# Shaping a minibinder for an AraC family regulator

The target, an AraC family transcriptional regulator from Gammaproteobacteria, or possibly one domain of it: MSTITVAIVITEGFSTFHVSVPLILFGEILEGKALFSRRVCAEEPGLIWSAEGTAMRAEYGLDALAEADIVIIPFWKHIHERPSETLLSALVAAWKNGAQVVGLCLGSFVLAYTGLLDGKRAATHWEAERDFQMLFPAVHLDVNVLYVEDERISTSAGTAAALDCCLH

The starting binder, 82 residues long: RTLSEIILERYLEYAEEKFKDTDDPEIKRTLERLRKGRESAADRLEELFEFLEKYLGEDYSIIRRIFREGMRDYEEERRRRQ

This is the structural model for those sequences.
């Protein structure tokens, strides 16, 4: 079985909490065995600073998303800010290449900005539901579920339940 | 395949290979039950993490805690809306 590649996208101001979940889930197990090929990706590789004052190295650029089987957007701090066209294009290309594309919590806004969620079901954080509906009226936001997967696009509702997309 | 099924499959393949030559009937029965897939992929993955902790000394407690807290918060929010 070929190795499954997981790209985790971080941006300046990322949430350490939301990023930690996929890092642990797709990381090495105790004996040093890597069950997945985990790649931390950023628009500009190098040290990326969290909202909590820590730094994480992104060894890969966004071109790595096209090679990934799973692409994860763990968070998006400023929901009214459209991501760069480079990030949006990389996500669309990854999805078109067959990848699973995952938006945890407010990361669902990034997926909505790509246009990939138009006409599909999605979930987002319950405090942001009104903003999501106003920004993305073509998306079928489901306010009664913890997570949704539709055509290889997974989105979740809860802040503490960010792991649900990784486990469901 | 769903995301949960992809993750479960890879972890389960690892456990099955690790214990392929076991003569422990509890290990054999547990892995066979997890492979059959009658429960959700998420429930099976949680049980598999408990298995890996028990037999290989892995530690997934923080992942399981985050999952349980998320479910509790979700259920509380649902109740407040109703």
């Amino acid at each position: 079985m070929s190795t499954i590649t997981v790209a985790i996208v971080i941006t300046e101001g990322f949430s350490t909490f939301h990023v930690s979940v996929p890092l642990i889930l797709f990381g090495e197990i105790l004996e040093g065995k890597a069950l997945f090929s985990r790649r931390v990706c950023a628009e500009e590789p190098g040290l990326i600073w969290s909202a909590e004052g820590t730094a994480m190295r992104a060894e890969y650029g966004l071109d790595a998303l096209a090679e990934a089987d799973i692409v994860i957007i763990p968070f998006w701090k400023h929901i009214h800010e459209r991501p760069s066209e480079t990030l949006l294009s990389a996500l669309v290309a990854a999805w078109k290449n067959g990848a699973q594309v995952v938006g945890l919590c407010l990361g669902s806004f990034v997926l909505a900005y790509t246009g990939l969620l138009d006409g599909k079901r999605a979930a987002t954080h319950w405090e942001a539901e009104r903003d999501f509906q106003m920004l993305f009226p073509a998306v079928h936001l489901d306010v009664n579920v913890l997570y949704v997967e539709d055509e290889r696009i997974s989105t979740s509702a809860g802040t503490a339940a960010a792991l649900d997309c990784c486990l469901h | 395949r769903t995301l949960s099924e992809i993750i479960l499959e890879r972890y389960l393949e690892y456990a099955e290979e690790k214990f392929k030559d076991t003569d422990d009937p509890e290990i054999k029965r547990t892995l066979e039950r997890l492979r059959k897939g009658r429960e959700s992929a998420a429930d099976r993955l949680e049980e598999l993490f408990e298995f890996l902790e028990k037999y290989l000394g892995e530690d997934y407690s923080i992942i399981r805690r985050i999952f349980r807290e998320g479910m509790r918060d979700y259920e509380e929010e649902r109740r407040r809306r109703q």

The site combines a largely nonpolar target helix, bearing Val21, Ile24, Leu25 and Phe26, with neighboring strands and loops. The binder's first helix reaches from the target's Ile70 and Gln100 to its loop at Leu35 and Phe36. Its fourth helix lies against the target helix, and its fifth passes the target's Leu146.

Every verdict on binding here, like every structure, comes from computation rather than measurement.

## 1. Ile62 to Leu, Met71 to Phe

In the binder's fourth helix, Ile62 grazes the target's Ile24 and Met71 rests on the target's Leu146. What follows from reshaping both nonpolar side chains?

Prediction: The design is predicted to bind better and becomes the running best. The binder shifts, settling Leu62 against target Ile24 and Phe71 against target Val21, Leu25 and Leu104. A rigid ring plausibly suits this greasy patch, although this step cannot separate the swaps.

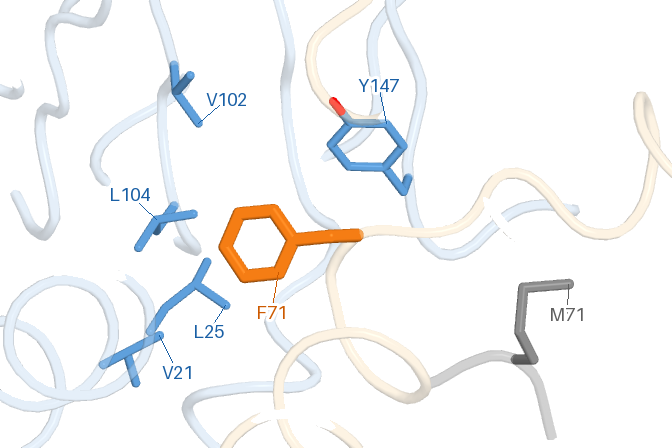
Met71 to Phe, with the old binder overlaid on the new pose, showing the old side chain in gray, the new in orange, and target residues including Val21, Leu25 and Leu104 in blue. The close-ups each come from a single predicted structure, whose polar contacts are dashed; the discussion ignores those that don't recur across predictions.

## 2. Glu69 to Tyr

Glu69, in the same helix, only brushes target Leu146 and Thr159. How does an aromatic ring fare here?

Prediction: This is a poorer predicted binder, so Glu69 stays. Tyrosine does lean on target Thr159, but its bulk may fit awkwardly beside that loop.

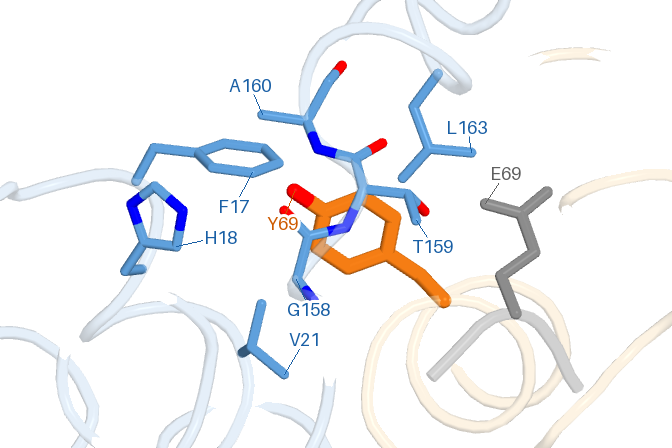
Glu69 to Tyr beside target Phe17, Val21 and Thr159.

## 3. Arg72 to Gln

Arg72, in the loop after the binder's fourth helix, scarcely reaches target Tyr147. What happens with a shorter, neutral side chain?

Prediction: The variant is predicted to bind worse and is dropped. Gln72 has no lasting target contact. The binder shifts, Gly70 losing its backbone hydrogen bond to target Ser156 and Phe71 leaving target Val21 and Leu25. Arginine's contribution may therefore be indirect.

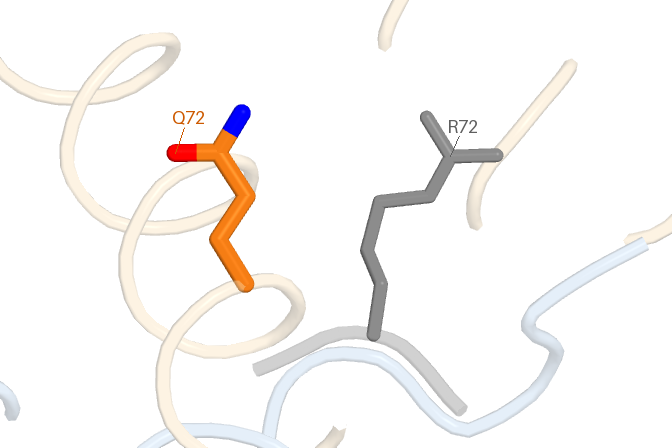
Arg72 to Gln, with the old binder overlaid on the new pose and no target residue near enough to draw.

## 4. Ser4 to Asn, Arg10 to Val, Lys36 to Asn

In the first helix, Arg10 touches target Met1, Leu35 and Phe36 and hydrogen-bonds to the target backbone. The binder's Ser4 and second-helix Lys36 lack steady target partners. What do these swaps do together?

Prediction: They give a better predicted binder, and all three carry forward. Val10 nestles against target Ile4, Leu35 and Phe36, Asn4 grazes target Tyr147, and Asn36 stays clear. Compact, nonpolar valine may suit its neighbors, but no swap earns individual credit.

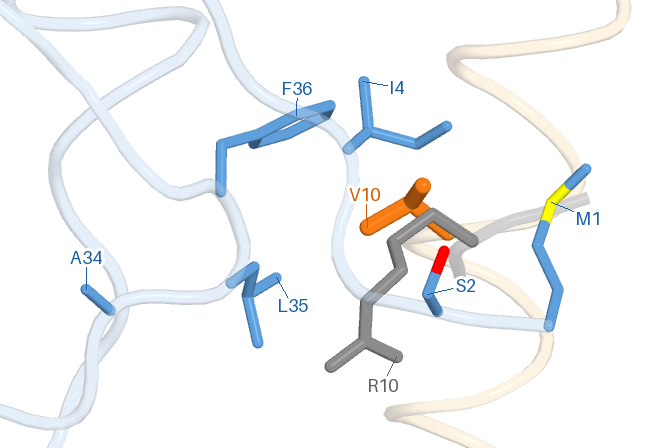
Arg10 to Val near target Ile4, Leu35 and Phe36.

## 5. Leu3 to His, Glu77 to Phe

Leu3, early in the first helix, sits on target Ile70, Gln100 and Val102, its backbone hydrogen-bonded to target Glu149. Fifth-helix Glu77 skims target Leu146. How do rings fare at both positions?

Prediction: The pair is predicted to bind far worse and is discarded. No reliable pose emerges, so contacts cannot explain the loss. Polar histidine may be ill suited to leucine's largely nonpolar seat.

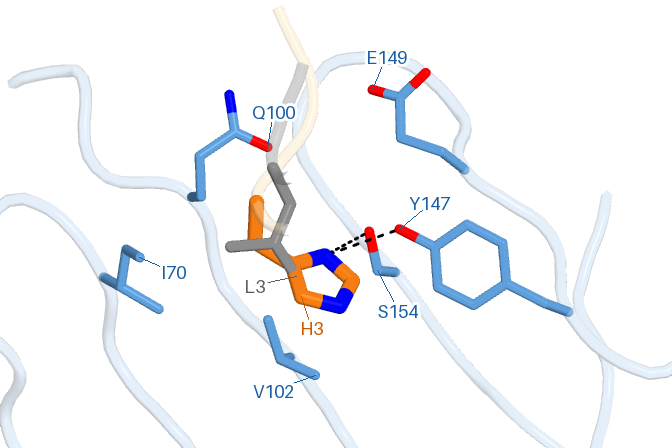
Leu3 to His near target Ile70, Gln100 and Val102.

## 6. Val10 to Phe, Arg78 to Lys, Arg81 to Trp

Val10 meets target Ile4, Leu35 and Phe36. In the fifth helix, Arg78 brushes target Val143 through Val145, while Arg81 has no steady target partner. What comes of adding two rings and a lysine?

Prediction: A far poorer predicted binder results, and the running best stands. Phe10 additionally reaches target Met1 and Ser2, while Lys78 hardly engages and Trp81 stays free. The binder's Tyr14 loses target Ile29, so extra bulk may disturb how the first helix sits.

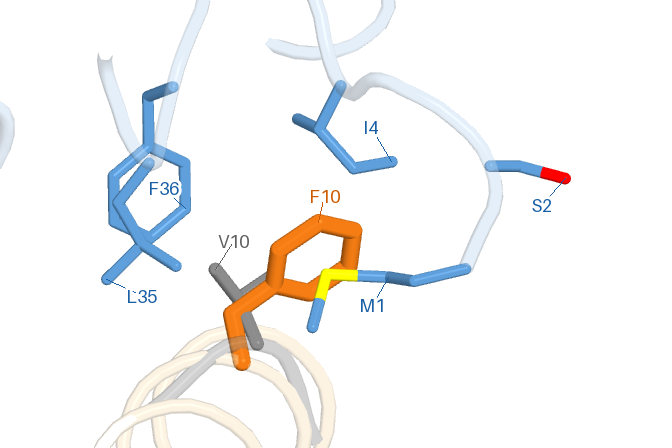
Val10 to Phe near target Met1, Ile4, Leu35 and Phe36.

## 7. Tyr11 to Glu, Arg72 to Asn

First-helix Tyr11 lies against target Leu35 and Phe36 and hydrogen-bonds to the backbone of target Leu25. Arg72 skims target Leu146 and Tyr147. What if both become smaller polar residues?

Prediction: The design is predicted to bind far worse, and neither swap stays. The pose moves, Asn72 is out of contact, and Glu11 sits near target Glu28. Lost ring packing and repulsion between negative charges probably contribute.

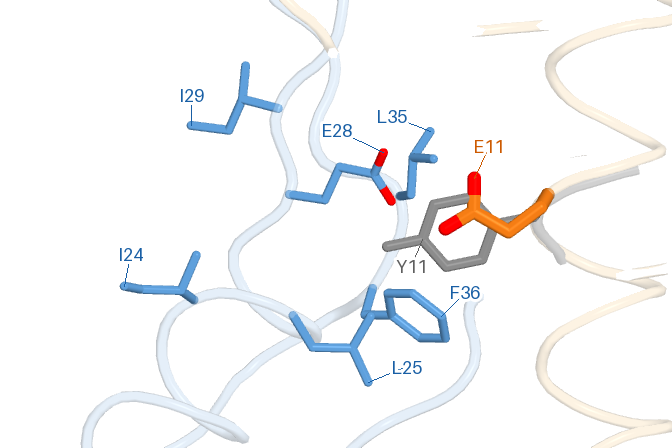
Tyr11 to Glu near target Leu25, Glu28, Leu35 and Phe36.

## 8. Arg72 to Asn

Arg72 still lightly touches target Leu146 and Tyr147. What does asparagine do alone?

Prediction: It makes a poorer predicted binder, so arginine remains. Asn72 grazes target Leu146, and the contacts do not explain the decline. The larger loss in step 7 suggests that Tyr11 to Glu does harm of its own.

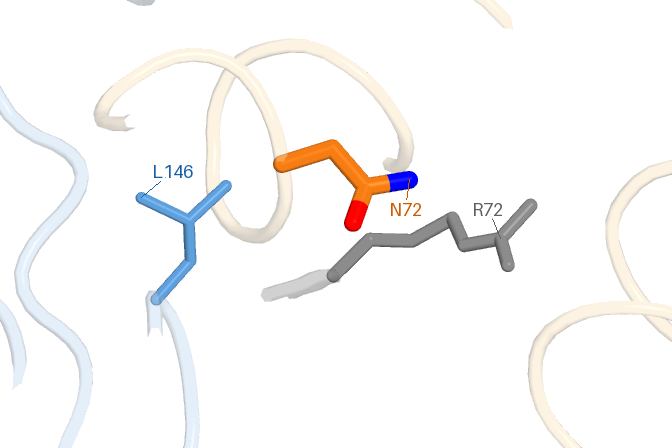
Arg72 to Asn near target Leu146, with the old binder overlaid on the new pose.

## 9. Leu3 to Val, Glu69 to Gln, Arg72 to Ile

Leu3 covers target Ile70, Gln100 and Val102, while Glu69 and Arg72 make glancing contacts around target Leu146. What follows from shortening the leucine and removing both charges?

Prediction: This combination is predicted to bind far worse and is set aside. Val3 keeps only target Gln100, losing its backbone bond to target Glu149. Gln69 skims the target's Thr159 loop, and Ile72 finds no steady partner. Valine may lack the necessary reach, though losing Arg72 could also matter.

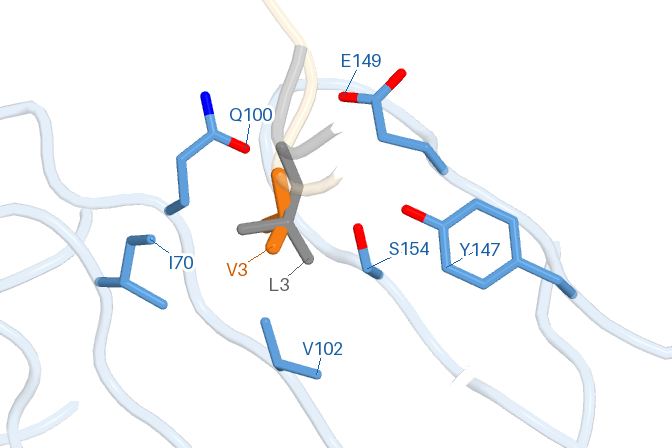
Leu3 to Val near target Ile70, Gln100 and Glu149.

## 10. Ile66 to Ala

Ile66, in the fourth helix, presses on target Ile24. What happens when it shrinks to a methyl group?

Prediction: The design is predicted to bind better and becomes the running best. Ala66 touches target Val21 and Ile24. The binder's Glu69 now meets target Phe17 and Val21 and hydrogen-bonds to the backbone of target Thr159. A smaller side chain probably lets the helices sit closer.

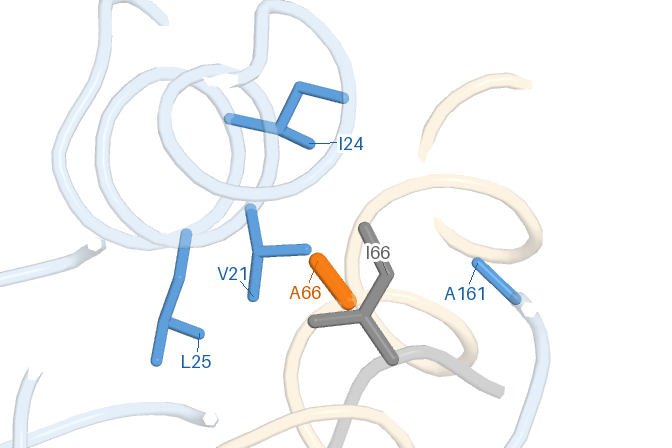
Ile66 to Ala facing target Val21, Ile24 and Leu25.

## 11. Tyr11 to Leu, Glu69 to Leu

Besides packing against the target, Tyr11 hydrogen-bonds to its Leu25, and Glu69 to its Thr159 and Ala160. How does leucine serve in each place?

Prediction: The result is a poorer predicted binder and is not kept. Leu69 still rests on target Thr159, but Leu11 only brushes target Leu35 and Phe36, and its side chain cannot hydrogen-bond. Losing tyrosine seems the likelier cause, though it is not isolated.

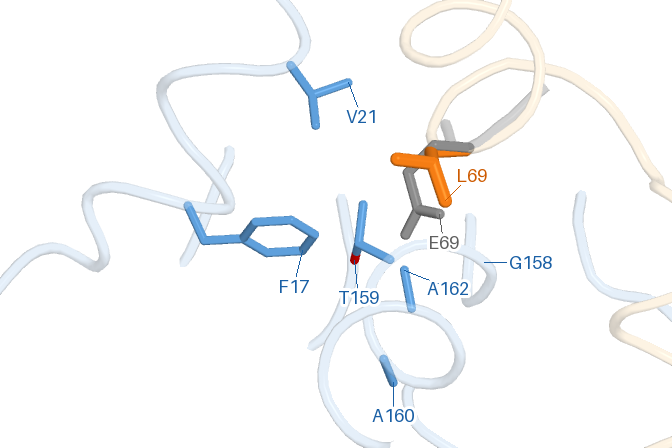
Glu69 to Leu near target Phe17, Thr159 and Ala162.

## 12. Phe71 to Met

Phe71 now sits among target Val21, Pro22, Leu25, Phe26, Ile72 and Leu104. What does restoring methionine do?

Prediction: With methionine, the design is predicted to bind worse, so Phe71 stays. Met71 retains only target Leu25. This lone swap supports the inference that the ring fills the nonpolar pocket better than a slender, flexible chain.

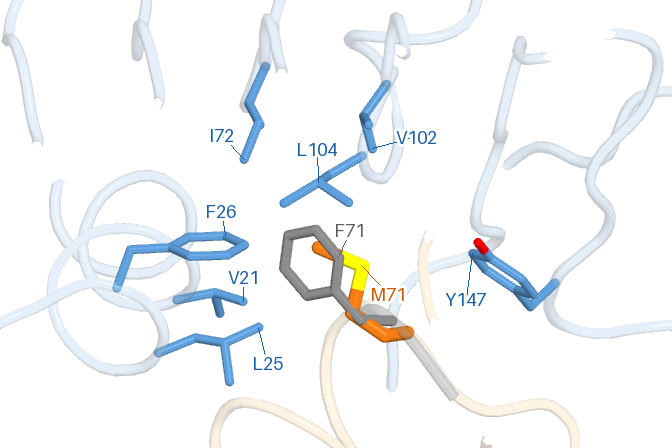
Phe71 to Met among target Val21, Leu25, Phe26 and Leu104.

## 13. Tyr14 to Phe, Glu69 to Ala

First-helix Tyr14 touches target Ile29, Lys33 and Leu35 and hydrogen-bonds to target Glu31. Glu69 bonds to the target's Thr159 loop. What if both lose their polar groups?

Prediction: The variant is predicted to bind about as well, and the running best is unchanged. Phe14 lies against target Glu31 and Leu35, and Ala69 against target Val21 and Thr159. The lost hydrogen bonds may be worth little, unless the swaps offset each other.

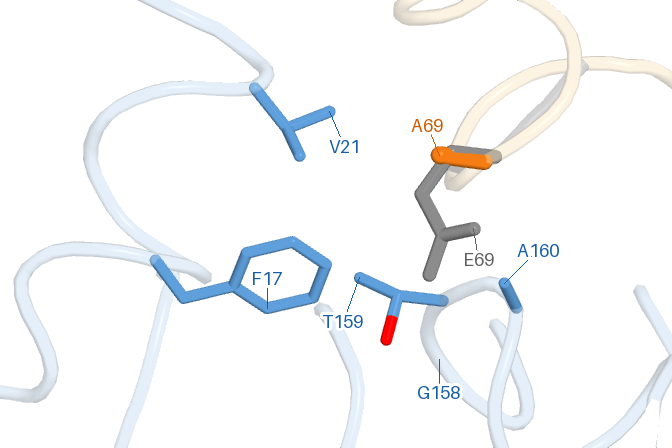
Glu69 to Ala near target Val21 and Thr159.

## 14. Leu3 to Arg, Ala66 to Met, Glu69 to Asn

Leu3 contacts target Ile70 and Gln100, Ala66 target Val21 and Ile24, and Glu69 target Phe17, Val21 and Thr159. How does the site take two longer side chains and a shorter one?

Prediction: This far poorer predicted binder is dropped. Without a dependable pose, there are no contacts to interpret. Charge at binder position 3 and renewed bulk at 66 are plausible causes.

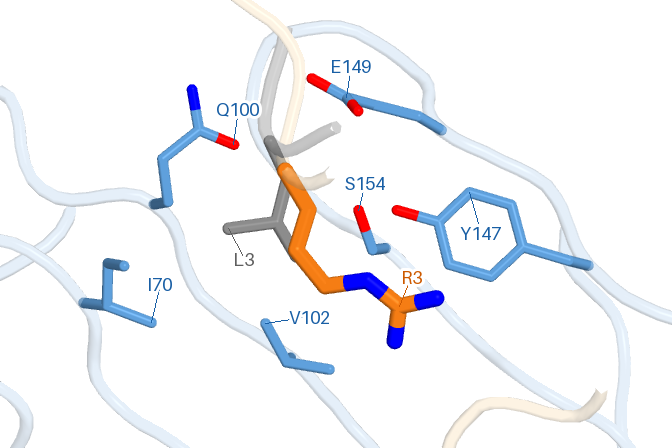
Leu3 to Arg near target Ile70 and Gln100, with the variant overlaid on the earlier pose.

## 15. Lys18 to Arg, Glu69 to Asn, Gly70 to Pro

First-helix Lys18 forms a salt bridge with target Glu31. Glu69 bonds to target Thr159, and the backbone of neighboring Gly70 to target Ser156. What comes of changing all three?

Prediction: The design is predicted to bind worse, and none carries forward. The pose shifts, Arg18 and Pro70 lack steady target contacts, and Asn69 keeps only packing against target Thr159. Proline, rigid and lacking a backbone NH, may distort the helix, though its share is uncertain.

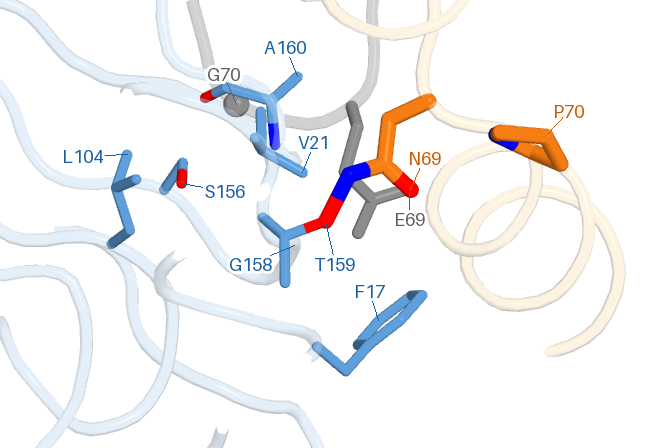
Glu69 to Asn and Gly70 to Pro near target Val21, Ser156 and Thr159.

## What this target wants from a binder

The overall best design comes from step 10: RTLNEIILEVYLEYAEEKFKDTDDPEIKRTLERLRNGRESAADRLEELFEFLEKYLGEDYSLIRRAFREGFRDYEEERRRRQ

It carries Ser4 to Asn, Arg10 to Val, Lys36 to Asn, Ile62 to Leu, Ile66 to Ala and Met71 to Phe. It is predicted to bind far better than the start, with a confidently modelled interface.

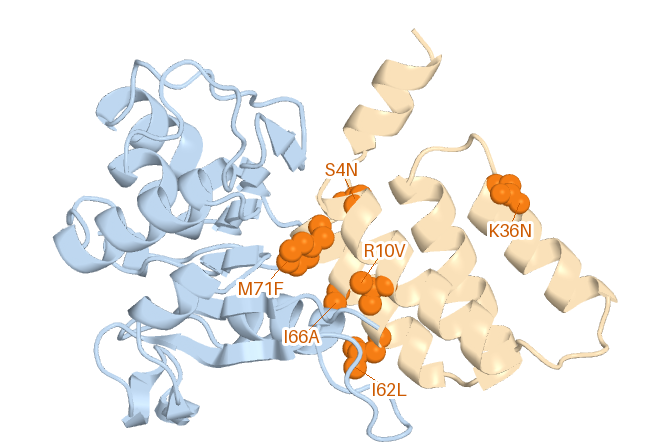
The final complex, with the target pale blue, the binder pale orange and the changed side chains as orange spheres.

The binder's first and fourth helices carry most of the interface. On the fourth, the predictions favor aromatic Phe71 in the target's nonpolar pocket and small Ala66 against the target helix, each supported by a lone swap. Binder position 69 appears to accept glutamate or alanine but disfavors tyrosine. Just beyond the helix, Arg72 is favored over glutamine or asparagine despite its sparse contacts.

On the first helix, the predictions favor nonpolar Leu3 against the target's strands, with compact Val10 and aromatic Tyr11 against target Leu35 and Phe36, though this evidence comes from combined swaps. With the same caution, they favor avoiding polar or shorter side chains at binder position 3, a large ring at 10, negative charge at 11 and proline at 70.